# Minibinder designs against a ribosomal subunit interface protein

The target was a ribosomal subunit interface protein from a Planctomycetota bacterium, or possibly one domain of it. The site was a largely helical surface mixing charged side chains with nonpolar patches.

Target sequence: MKISITCRHSDFPQSLQSHTAAHVQSLERFGEHFESGEIVFDTEHGETTCELILHRHSGKPFVAKDSCDDARAAIDHVVDKARVQIIKYKEKHSAKSRRHEETLYRASIDPNAPSDTNNDQA

Starting binder: GEEEEEEEEFEEFLRYLESRFDRFLRQLDEDDEDENEDKEYQILLAFIYDLYFQFESFLEENGIEPTEEMTERFRELIRKLFERFRRRRR

Predicted complex (target, then binder):
């Protein structure tokens, strides 16, 4: 997708712009191919507001907005919100993609036995 | 030394990921959710997949070769977050 980043009232370091582009680009993994992603940062009085608009080929865009005193946190929270919207809207990914995600998770949690005692811990 | 700085930055990175998870949980709770368990599990897995992506990005940005110790510390965080998600459900 095409990614456009606008910064108002503040300059952003290149590392944040690269992070933002990569993180927003990763959203295509959970949905269909997006036409573009527009990101606007607006920093005033030590608070950064980030808004993301994901334009689809058809249908209304996904829109997410959040604010934080740290700009990297603001974009990360916005991407987290957008990911949830995409998943809820698109029902499920293909079974193949879901299986890959489960494999990575299982490898990180239990390299040997898949079935532990599942109990609520107090 | 330089190893101490890398460890401190890595510990800060892990704390940051946990704070992202805290906010993620708050956002889920604020939604009026009647999501079934299967859908919520998919949302959690997608969030965890992004954490793996960010771990790789952190290593690349800092020019760090992943060690078994760093990978295990990251896995420990993932286990912690998964347990916290399950407890919050109930």
């Amino acid at each position: 997708m095409k990614i456009s980043i606008t910064c108002r009232h503040s300059d952003f370091p290149q590392s944040l712009q690269s992070h933002t582009a990569a993180h927003v680009q990763s959203l295509e993994r959970f949905g269909e191919h997006f036409e573009s992603g527009e990101i606007v940062f607006d920093t005033e009085h030590g608070e950064t507001t980030c808004e993301l608009i994901l334009h689809r080929h058809s249908g209304k865009p996904f829109v997410a907005k959040d604010s934080c005193d740290d700009a990297r946190a603001a974009i990360d929270h916005v991407v987290d919100k957008a990911r949830v919207q995409i998943i809820k809207y698109k029902e499920k990914h293909s079974a193949k993609s879901r299986r890959h995600e489960e494999t990575l998770y299982r490898a990180s949690i239990d390299p040997n036995a898949p079935s532990d005692t599942n109990n609520d811990q107090a | 030394g330089e190893e101490e700085e890398e460890e401190e930055e890595f510990e800060e990175f892990l704390r940051y990921l946990e704070s992202r998870f805290d906010r993620f949980l708050r956002q889920l709770d604020e939604d009026d959710e009647d999501e079934n368990e299967d859908k919520e599990y998919q949302i959690l897995l997608a969030f965890i997949y992004d954490l793996y992506f960010q771990f790789e990005s952190f290593l690349e940005e800092n020019g760090i070769e992943p060690t078994e110790e760093m990978t295990e510390r990251f896995r420990e965080l993932i286990r912690k977050l998964f347990e916290r998600f399950r407890r919050r459900r109930r």

The binder met the target mainly through its first and second helices. All structures and outcomes here were computer predictions, and none was measured. Each design was made from, and compared with, the best design so far.

## Gln42→Arg

Gln42→Arg, in the binder's second helix, weakened predicted binding. Glutamine had rested against target Arg98. Arginine formed salt bridges with target Glu91 and Glu102 but approached the like-charged Arg99. The pose shifted and packing on target Lys88, Leu104 and Tyr105 was disturbed, possibly outweighing the gains.

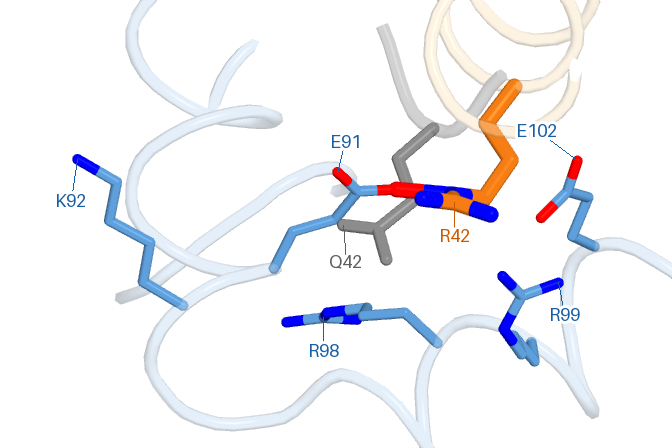
Gln42→Arg near target Glu91, Arg98, Arg99 and Glu102, with the old side chain gray, the new one orange and target residues blue. Here and below, any dashes link polar atoms that lie close in one sampled model; a bond that most other predictions lack is treated as absent in the text.

## Tyr49→Glu

With Tyr49→Glu, in the second helix, predicted binding was stronger. Tyrosine had hydrogen-bonded to target Arg29 and lain against it, Glu101 and Leu104. Glutamate made a salt bridge to Arg29 and a hydrogen bond to target Tyr105, suggesting that this spot suited a negative charge. The substitution was carried forward.

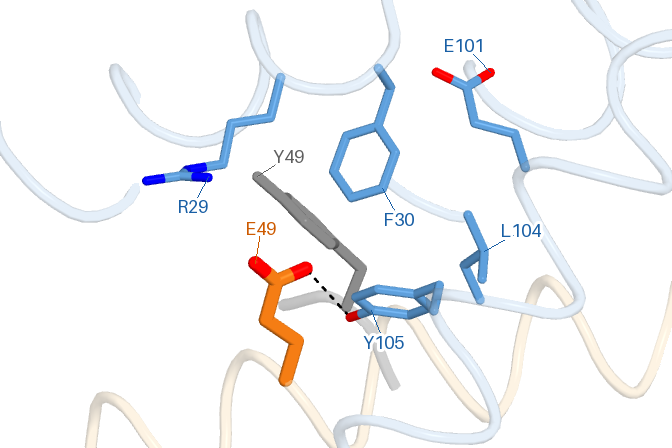
Tyr49→Glu with target Arg29, Glu101, Leu104 and Tyr105.

## Asp38→Tyr, Gln42→His and Phe47→Glu

Together, Asp38→Tyr, Gln42→His and Phe47→Glu made predicted binding much weaker, leaving no reliable pose. In the second helix, Asp38 had paired with target Arg99 and Arg106, Gln42 had only grazed the target, and Phe47 had leaned on target Asp80. Lost salt bridges or repulsion between Glu47 and Asp80 could each have contributed.

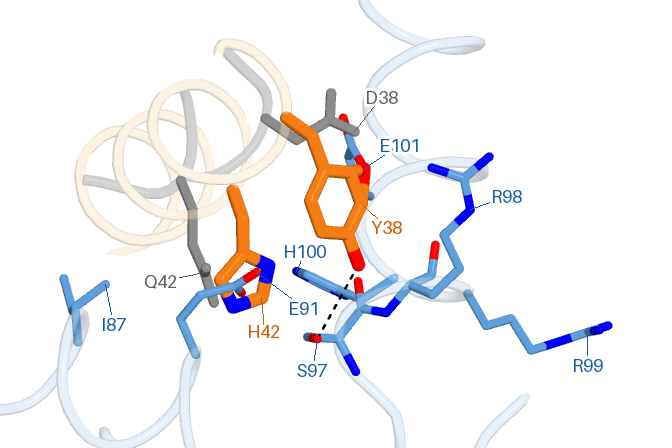
Gln42→His and Asp38→Tyr near target Ile87, Glu91 and Arg99.

## Gln54→Asp

Predicted binding was about the same after Gln54→Asp. This second-helix position exchanged a hydrogen bond to target Asp76 for one to target His23, while putting a negative charge near Asp76. The effects may have cancelled, and glutamine stayed.

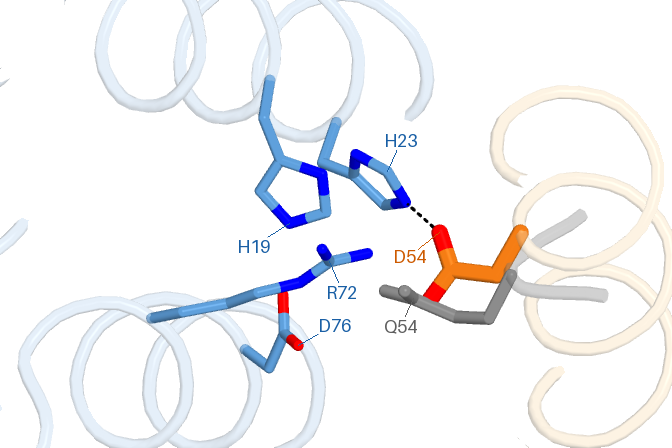
Gln54→Asp with target His23 and Asp76.

## Tyr16→Asp

Tyr16→Asp, in the first helix, left predicted binding far weaker and the placement uncertain. The tyrosine had covered target Ala73 and hydrogen-bonded to target Asp76. A short acid probably could not replace that packing and may have repelled Asp76.

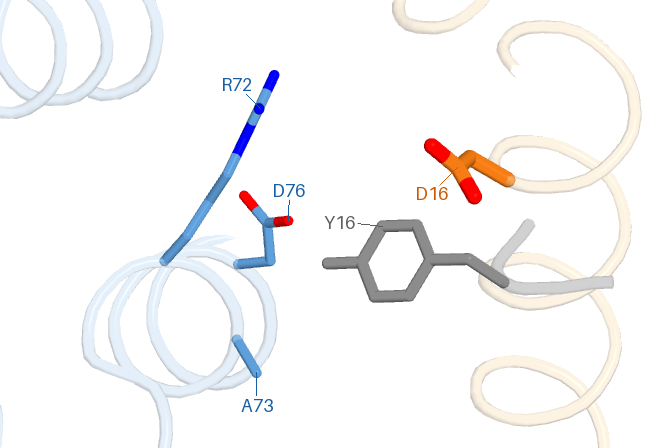
Tyr16→Asp with target Arg72, Ala73 and Asp76.

## Glu33→Asn, Lys39→Arg and Phe82→Leu

Predicted binding became much weaker with Glu33→Asn, Lys39→Arg and Phe82→Leu. Loop position 33 lost its salt bridge to target Lys92. Arg39, in the second helix, still touched target Lys88 and Glu91 but lacked lysine's salt bridge to Glu91. Third-helix position 82 lost its packing on target Asp110 and Pro111. The pose moved, and no single substitution could be blamed.

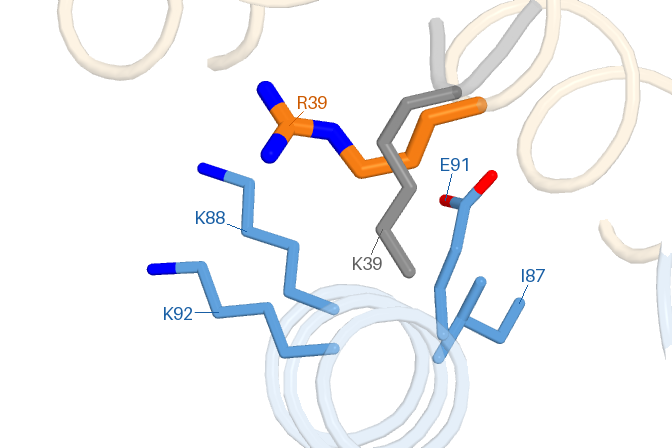
Lys39→Arg with target Lys88, Glu91 and Lys92.

## Glu61→Thr

Glu61→Thr left predicted binding essentially unchanged and was not kept. Glutamate, late in the second helix, had paired with target Arg72, whereas threonine found no lasting partner. That salt bridge apparently added little, as is common where water competes for exposed charges.

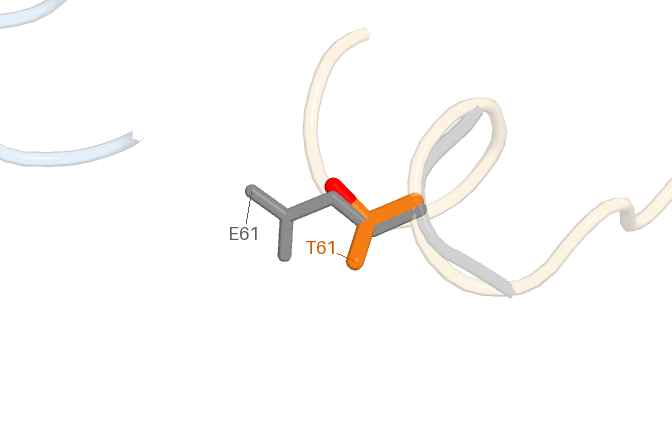
Glu61→Thr, with the old binder laid onto the new pose and no target residue close enough to draw.

## Arg20→Asn

Arg20→Asn gave much weaker predicted binding, with no dependable pose. From the first helix, arginine had lain against target Asp76 and formed a salt bridge with target Asp80, despite the nearby Arg83. Asparagine probably lacked the reach and charge for this acidic patch.

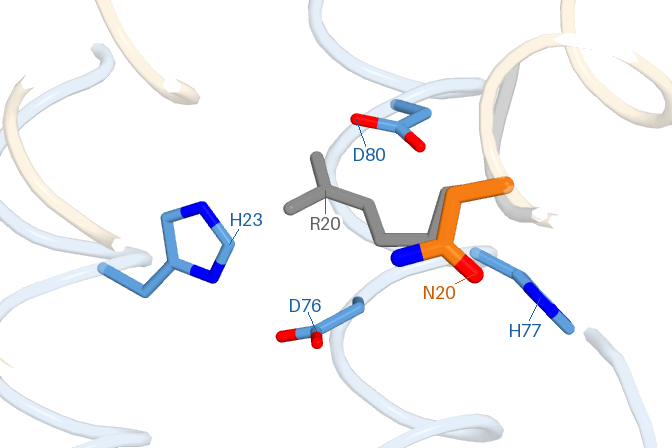
Arg20→Asn, laid onto the earlier design's pose, with target Asp76 and Asp80.

## Ser57→Glu

Ser57→Glu strengthened predicted binding. The second-helix serine had made no persistent contact, but the longer glutamate reached target His19 and His23, packing and hydrogen-bonding with both. Binder Phe53 also settled against target Ala22 and His23. Engaging the histidines plausibly explained the gain, and this became the best design so far.

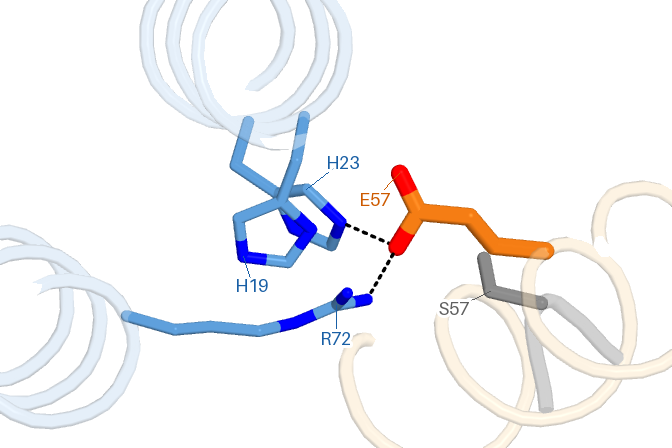
Ser57→Glu with target His19, His23 and Arg72.

## Asp31→Glu, Phe47→Ala and Arg79→Thr

The combination of Asp31→Glu, Phe47→Ala and Arg79→Thr had weaker predicted binding. Loop position 31 lost its salt bridge to target Lys88 despite keeping its charge. Ala47 gave up the ring's packing on target Asp80, and third-helix Thr79 no longer reached target Asn112. Any of these losses could have mattered.

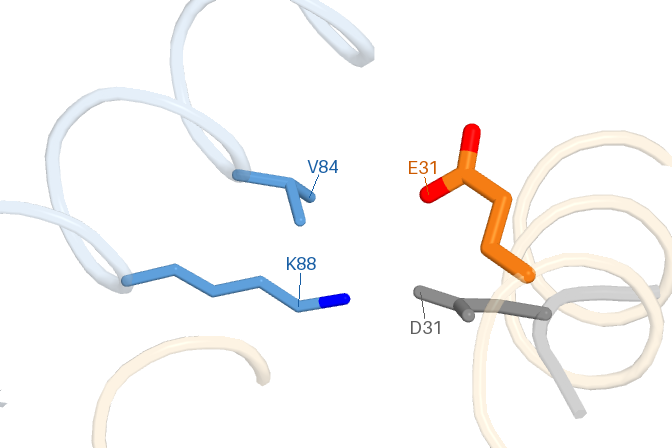
Asp31→Glu with target Val84 and Lys88.

## Tyr16→Leu, Glu57→Asp and Glu61→Gln

After Tyr16→Leu, Glu57→Asp and Glu61→Gln, predicted binding was far weaker and no credible pose emerged. The original side chains had engaged target Ala73 and Asp76, His19 and His23, and Arg72, respectively. Since position 61 had tolerated threonine, losing the tyrosine or shortening the acid at 57 seemed likelier causes, though neither was isolated here.

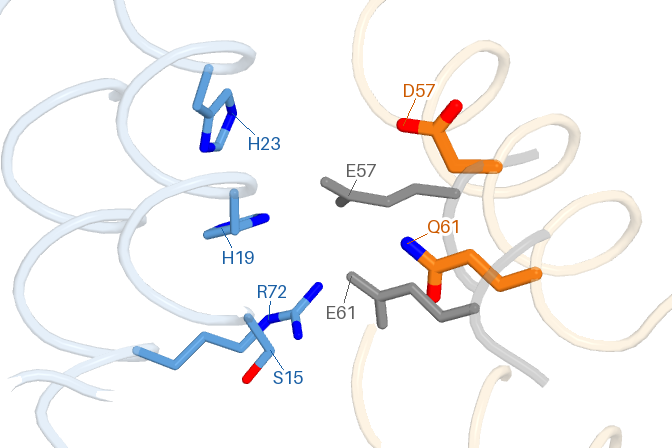
Glu57→Asp and Glu61→Gln with target His19, His23 and Arg72.

## Arg23→Phe, Gln27→Leu and Lys39→Leu

Arg23→Phe, Gln27→Leu and Lys39→Leu produced stronger predicted binding, and all were carried forward. In the first helix, Phe23 gave up arginine's salt bridge to target Asp66 and hydrogen bond to target His77, packing instead on His77 and Lys81. Leu27 kept glutamine's contact with target Lys81 and added Asp80, while Leu39 rested on target Glu91 as lysine had. Binder Arg20 also gained a salt bridge to target Asp76.

Charged side chains have nonpolar stems, and covering these may have helped, although the credit belonged to the set.

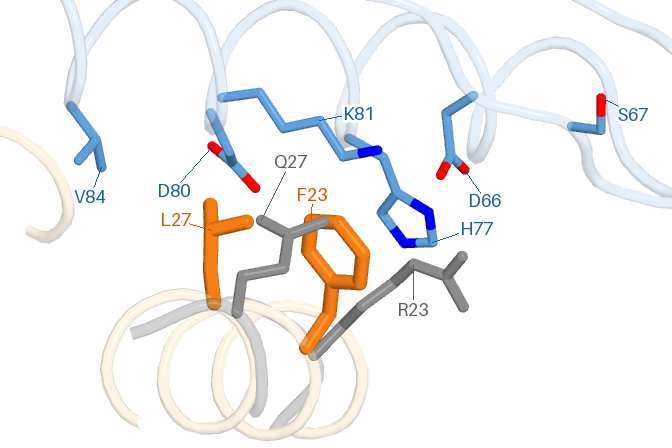
Arg23→Phe and Gln27→Leu with target Asp66, His77, Asp80 and Lys81.

## Ala46→Gly

Ala46→Gly made little difference to predicted binding. Alanine's methyl group, in the second helix, had nestled against target Phe30 and Arg83, which glycine only brushed. That packing seemed dispensable, but alanine was retained.

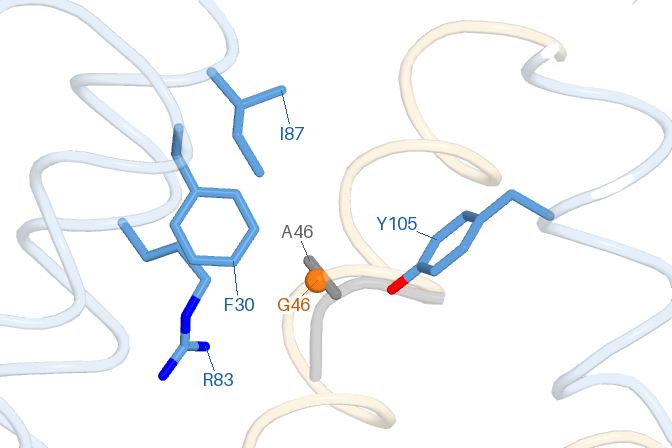
Ala46→Gly with target Phe30 and Arg83.

## Glu35→Phe, Ile43→Phe and Asp50→Asn

Predicted binding held level with Glu35→Phe, Ile43→Phe and Asp50→Asn, which were not adopted. Loop position 35, previously without a stable contact, now touched target Lys88. In the second helix, Phe43 covered target Val84, Ile87 and Lys88 as isoleucine had. Asn50 kept the hydrogen bond to target His23 but lost the salt bridge to target Arg83.

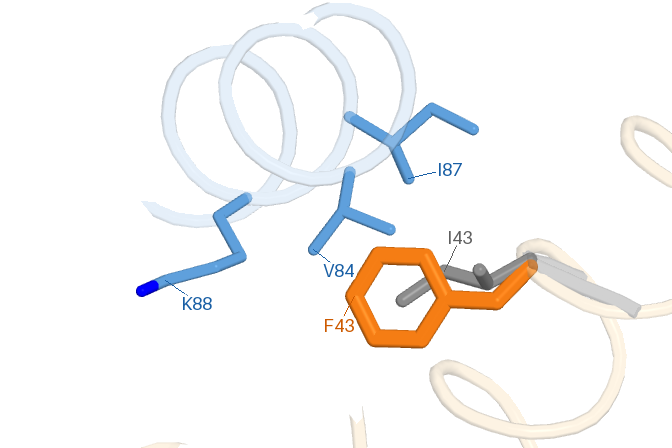
Ile43→Phe with target Val84, Ile87 and Lys88.

## Phe53→Leu

With Phe53→Leu, predicted binding stayed about the same. The second-helix ring had spanned target Ala22 and His23, while leucine reached only His23. A smaller nonpolar group apparently sufficed, though phenylalanine stayed.

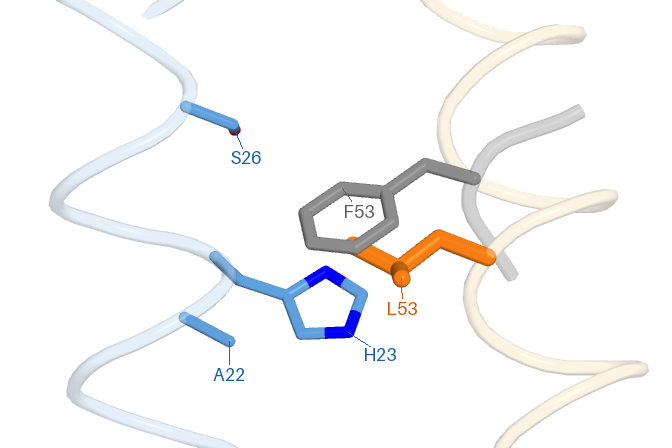
Phe53→Leu with target Ala22, His23 and Ser26.

## Asp50→Asn

Asp50→Asn alone left predicted binding much as before and was not kept. The amide preserved the hydrogen bond to target His23 and packing on target Arg83. Removing the charge ended both attraction to Arg83 and repulsion from target Asp80, which may have balanced out.

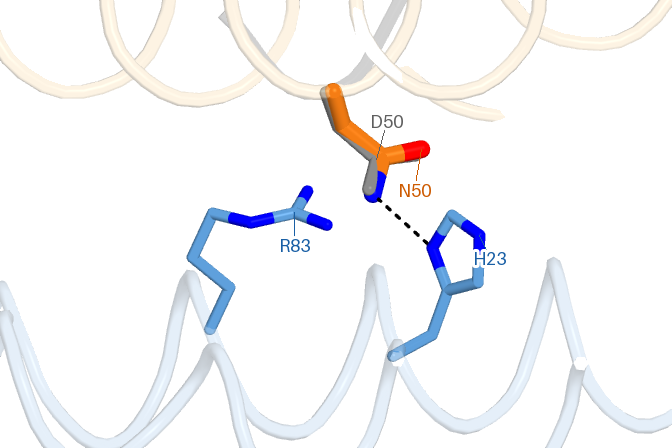
Asp50→Asn with target His23 and Arg83.

## Phe53→Met

Phe53→Met had no clear effect on predicted binding and was set aside. Methionine lay against target Ala22 and His23 just as the ring had, again suggesting that aromaticity was unnecessary.

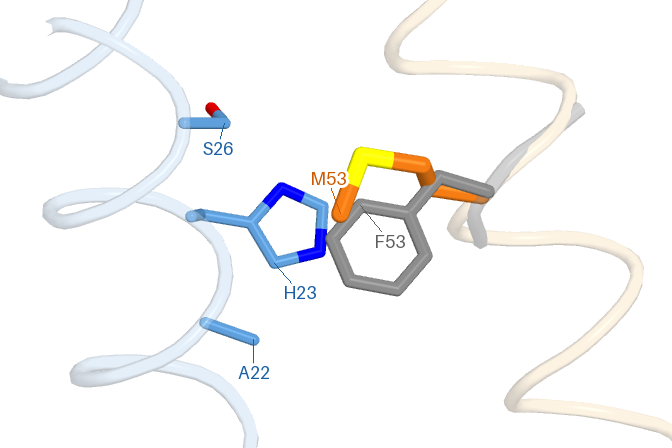
Phe53→Met with target Ala22, His23 and Ser26.

## Gln42→His

Predicted binding was similar with Gln42→His. Histidine reproduced glutamine's packing and hydrogen bond with target Glu102 and also touched target Ile87. Mostly neutral, it may have avoided arginine's difficulty among nearby positive charges. Glutamine remained.

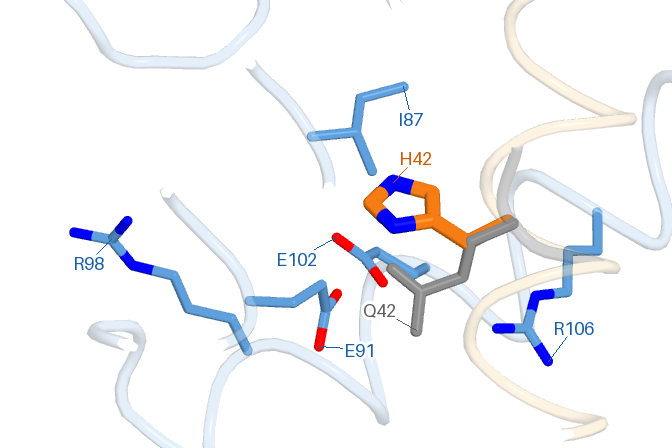
Gln42→His with target Ile87 and Glu102.

## Glu37→Pro, Ile43→Phe and Phe53→Met

Glu37→Pro, Ile43→Phe and Phe53→Met brought no real change in predicted binding and were not retained. Position 37, early in the second helix, had no lasting target contact before or after. Phe43 kept isoleucine's partners, and Met53 added target Ser26 to Ala22 and His23, without evident benefit.

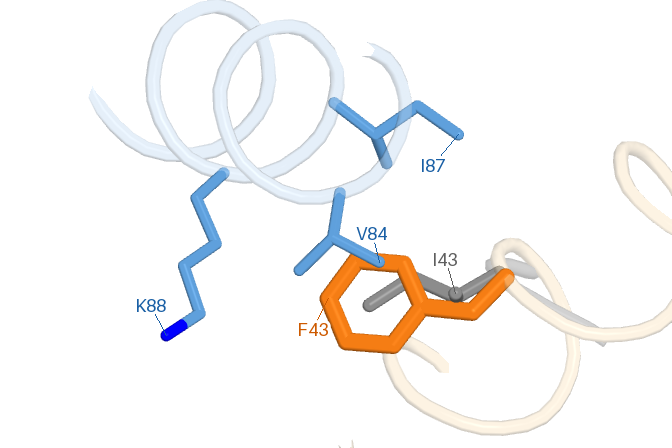
Ile43→Phe with target Val84, Ile87 and Lys88.

## The resulting design

The best design overall carried Arg23→Phe, Gln27→Leu, Lys39→Leu, Tyr49→Glu and Ser57→Glu. Its predicted binding was far stronger than the starting binder's, and its interface was modelled with confidence.

Final binder: GEEEEEEEEFEEFLRYLESRFDFFLRLLDEDDEDENEDLEYQILLAFIEDLYFQFEEFLEENGIEPTEEMTERFRELIRKLFERFRRRRR

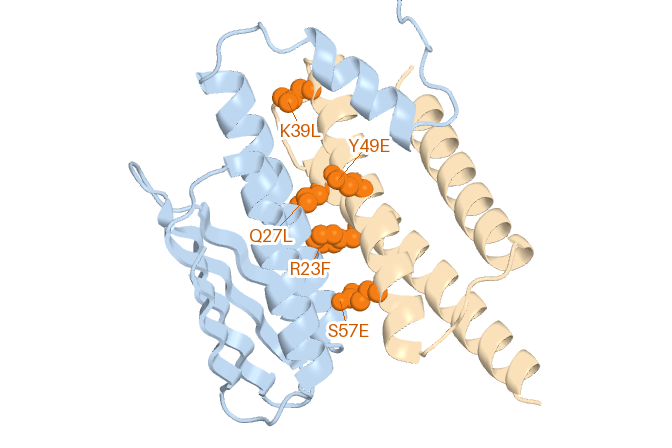
The whole final complex, with the target pale blue, the binder pale orange and side chains differing from the start as orange spheres.

## What the target wanted from a binder

The predictions favored binder Tyr16 over target Ala73 and Asp76, and a long positive side chain, Arg20, at target Asp76 and Asp80. They favored glutamate at binder position 49, facing target Arg29 and Tyr105, and at 57, reaching target His19 and His23. Nonpolar residues at binder positions 23, 27 and 39 were favored as a group, covering target His77, Asp80, Lys81 and Glu91.

Binder positions 43 and 53 accepted other sizeable nonpolar residues, 46 accepted glycine, and 50, 54 and 61 tolerated changes of charge.

The predictions argued against a short acid at binder position 16, a short neutral residue at 20 and arginine at 42. Replacing binder Phe47 or Phe82, or disturbing the salt bridges from Asp31, Glu33 and Asp38, also accompanied weaker predicted binding, but only in combined substitutions, so their individual importance remained uncertain.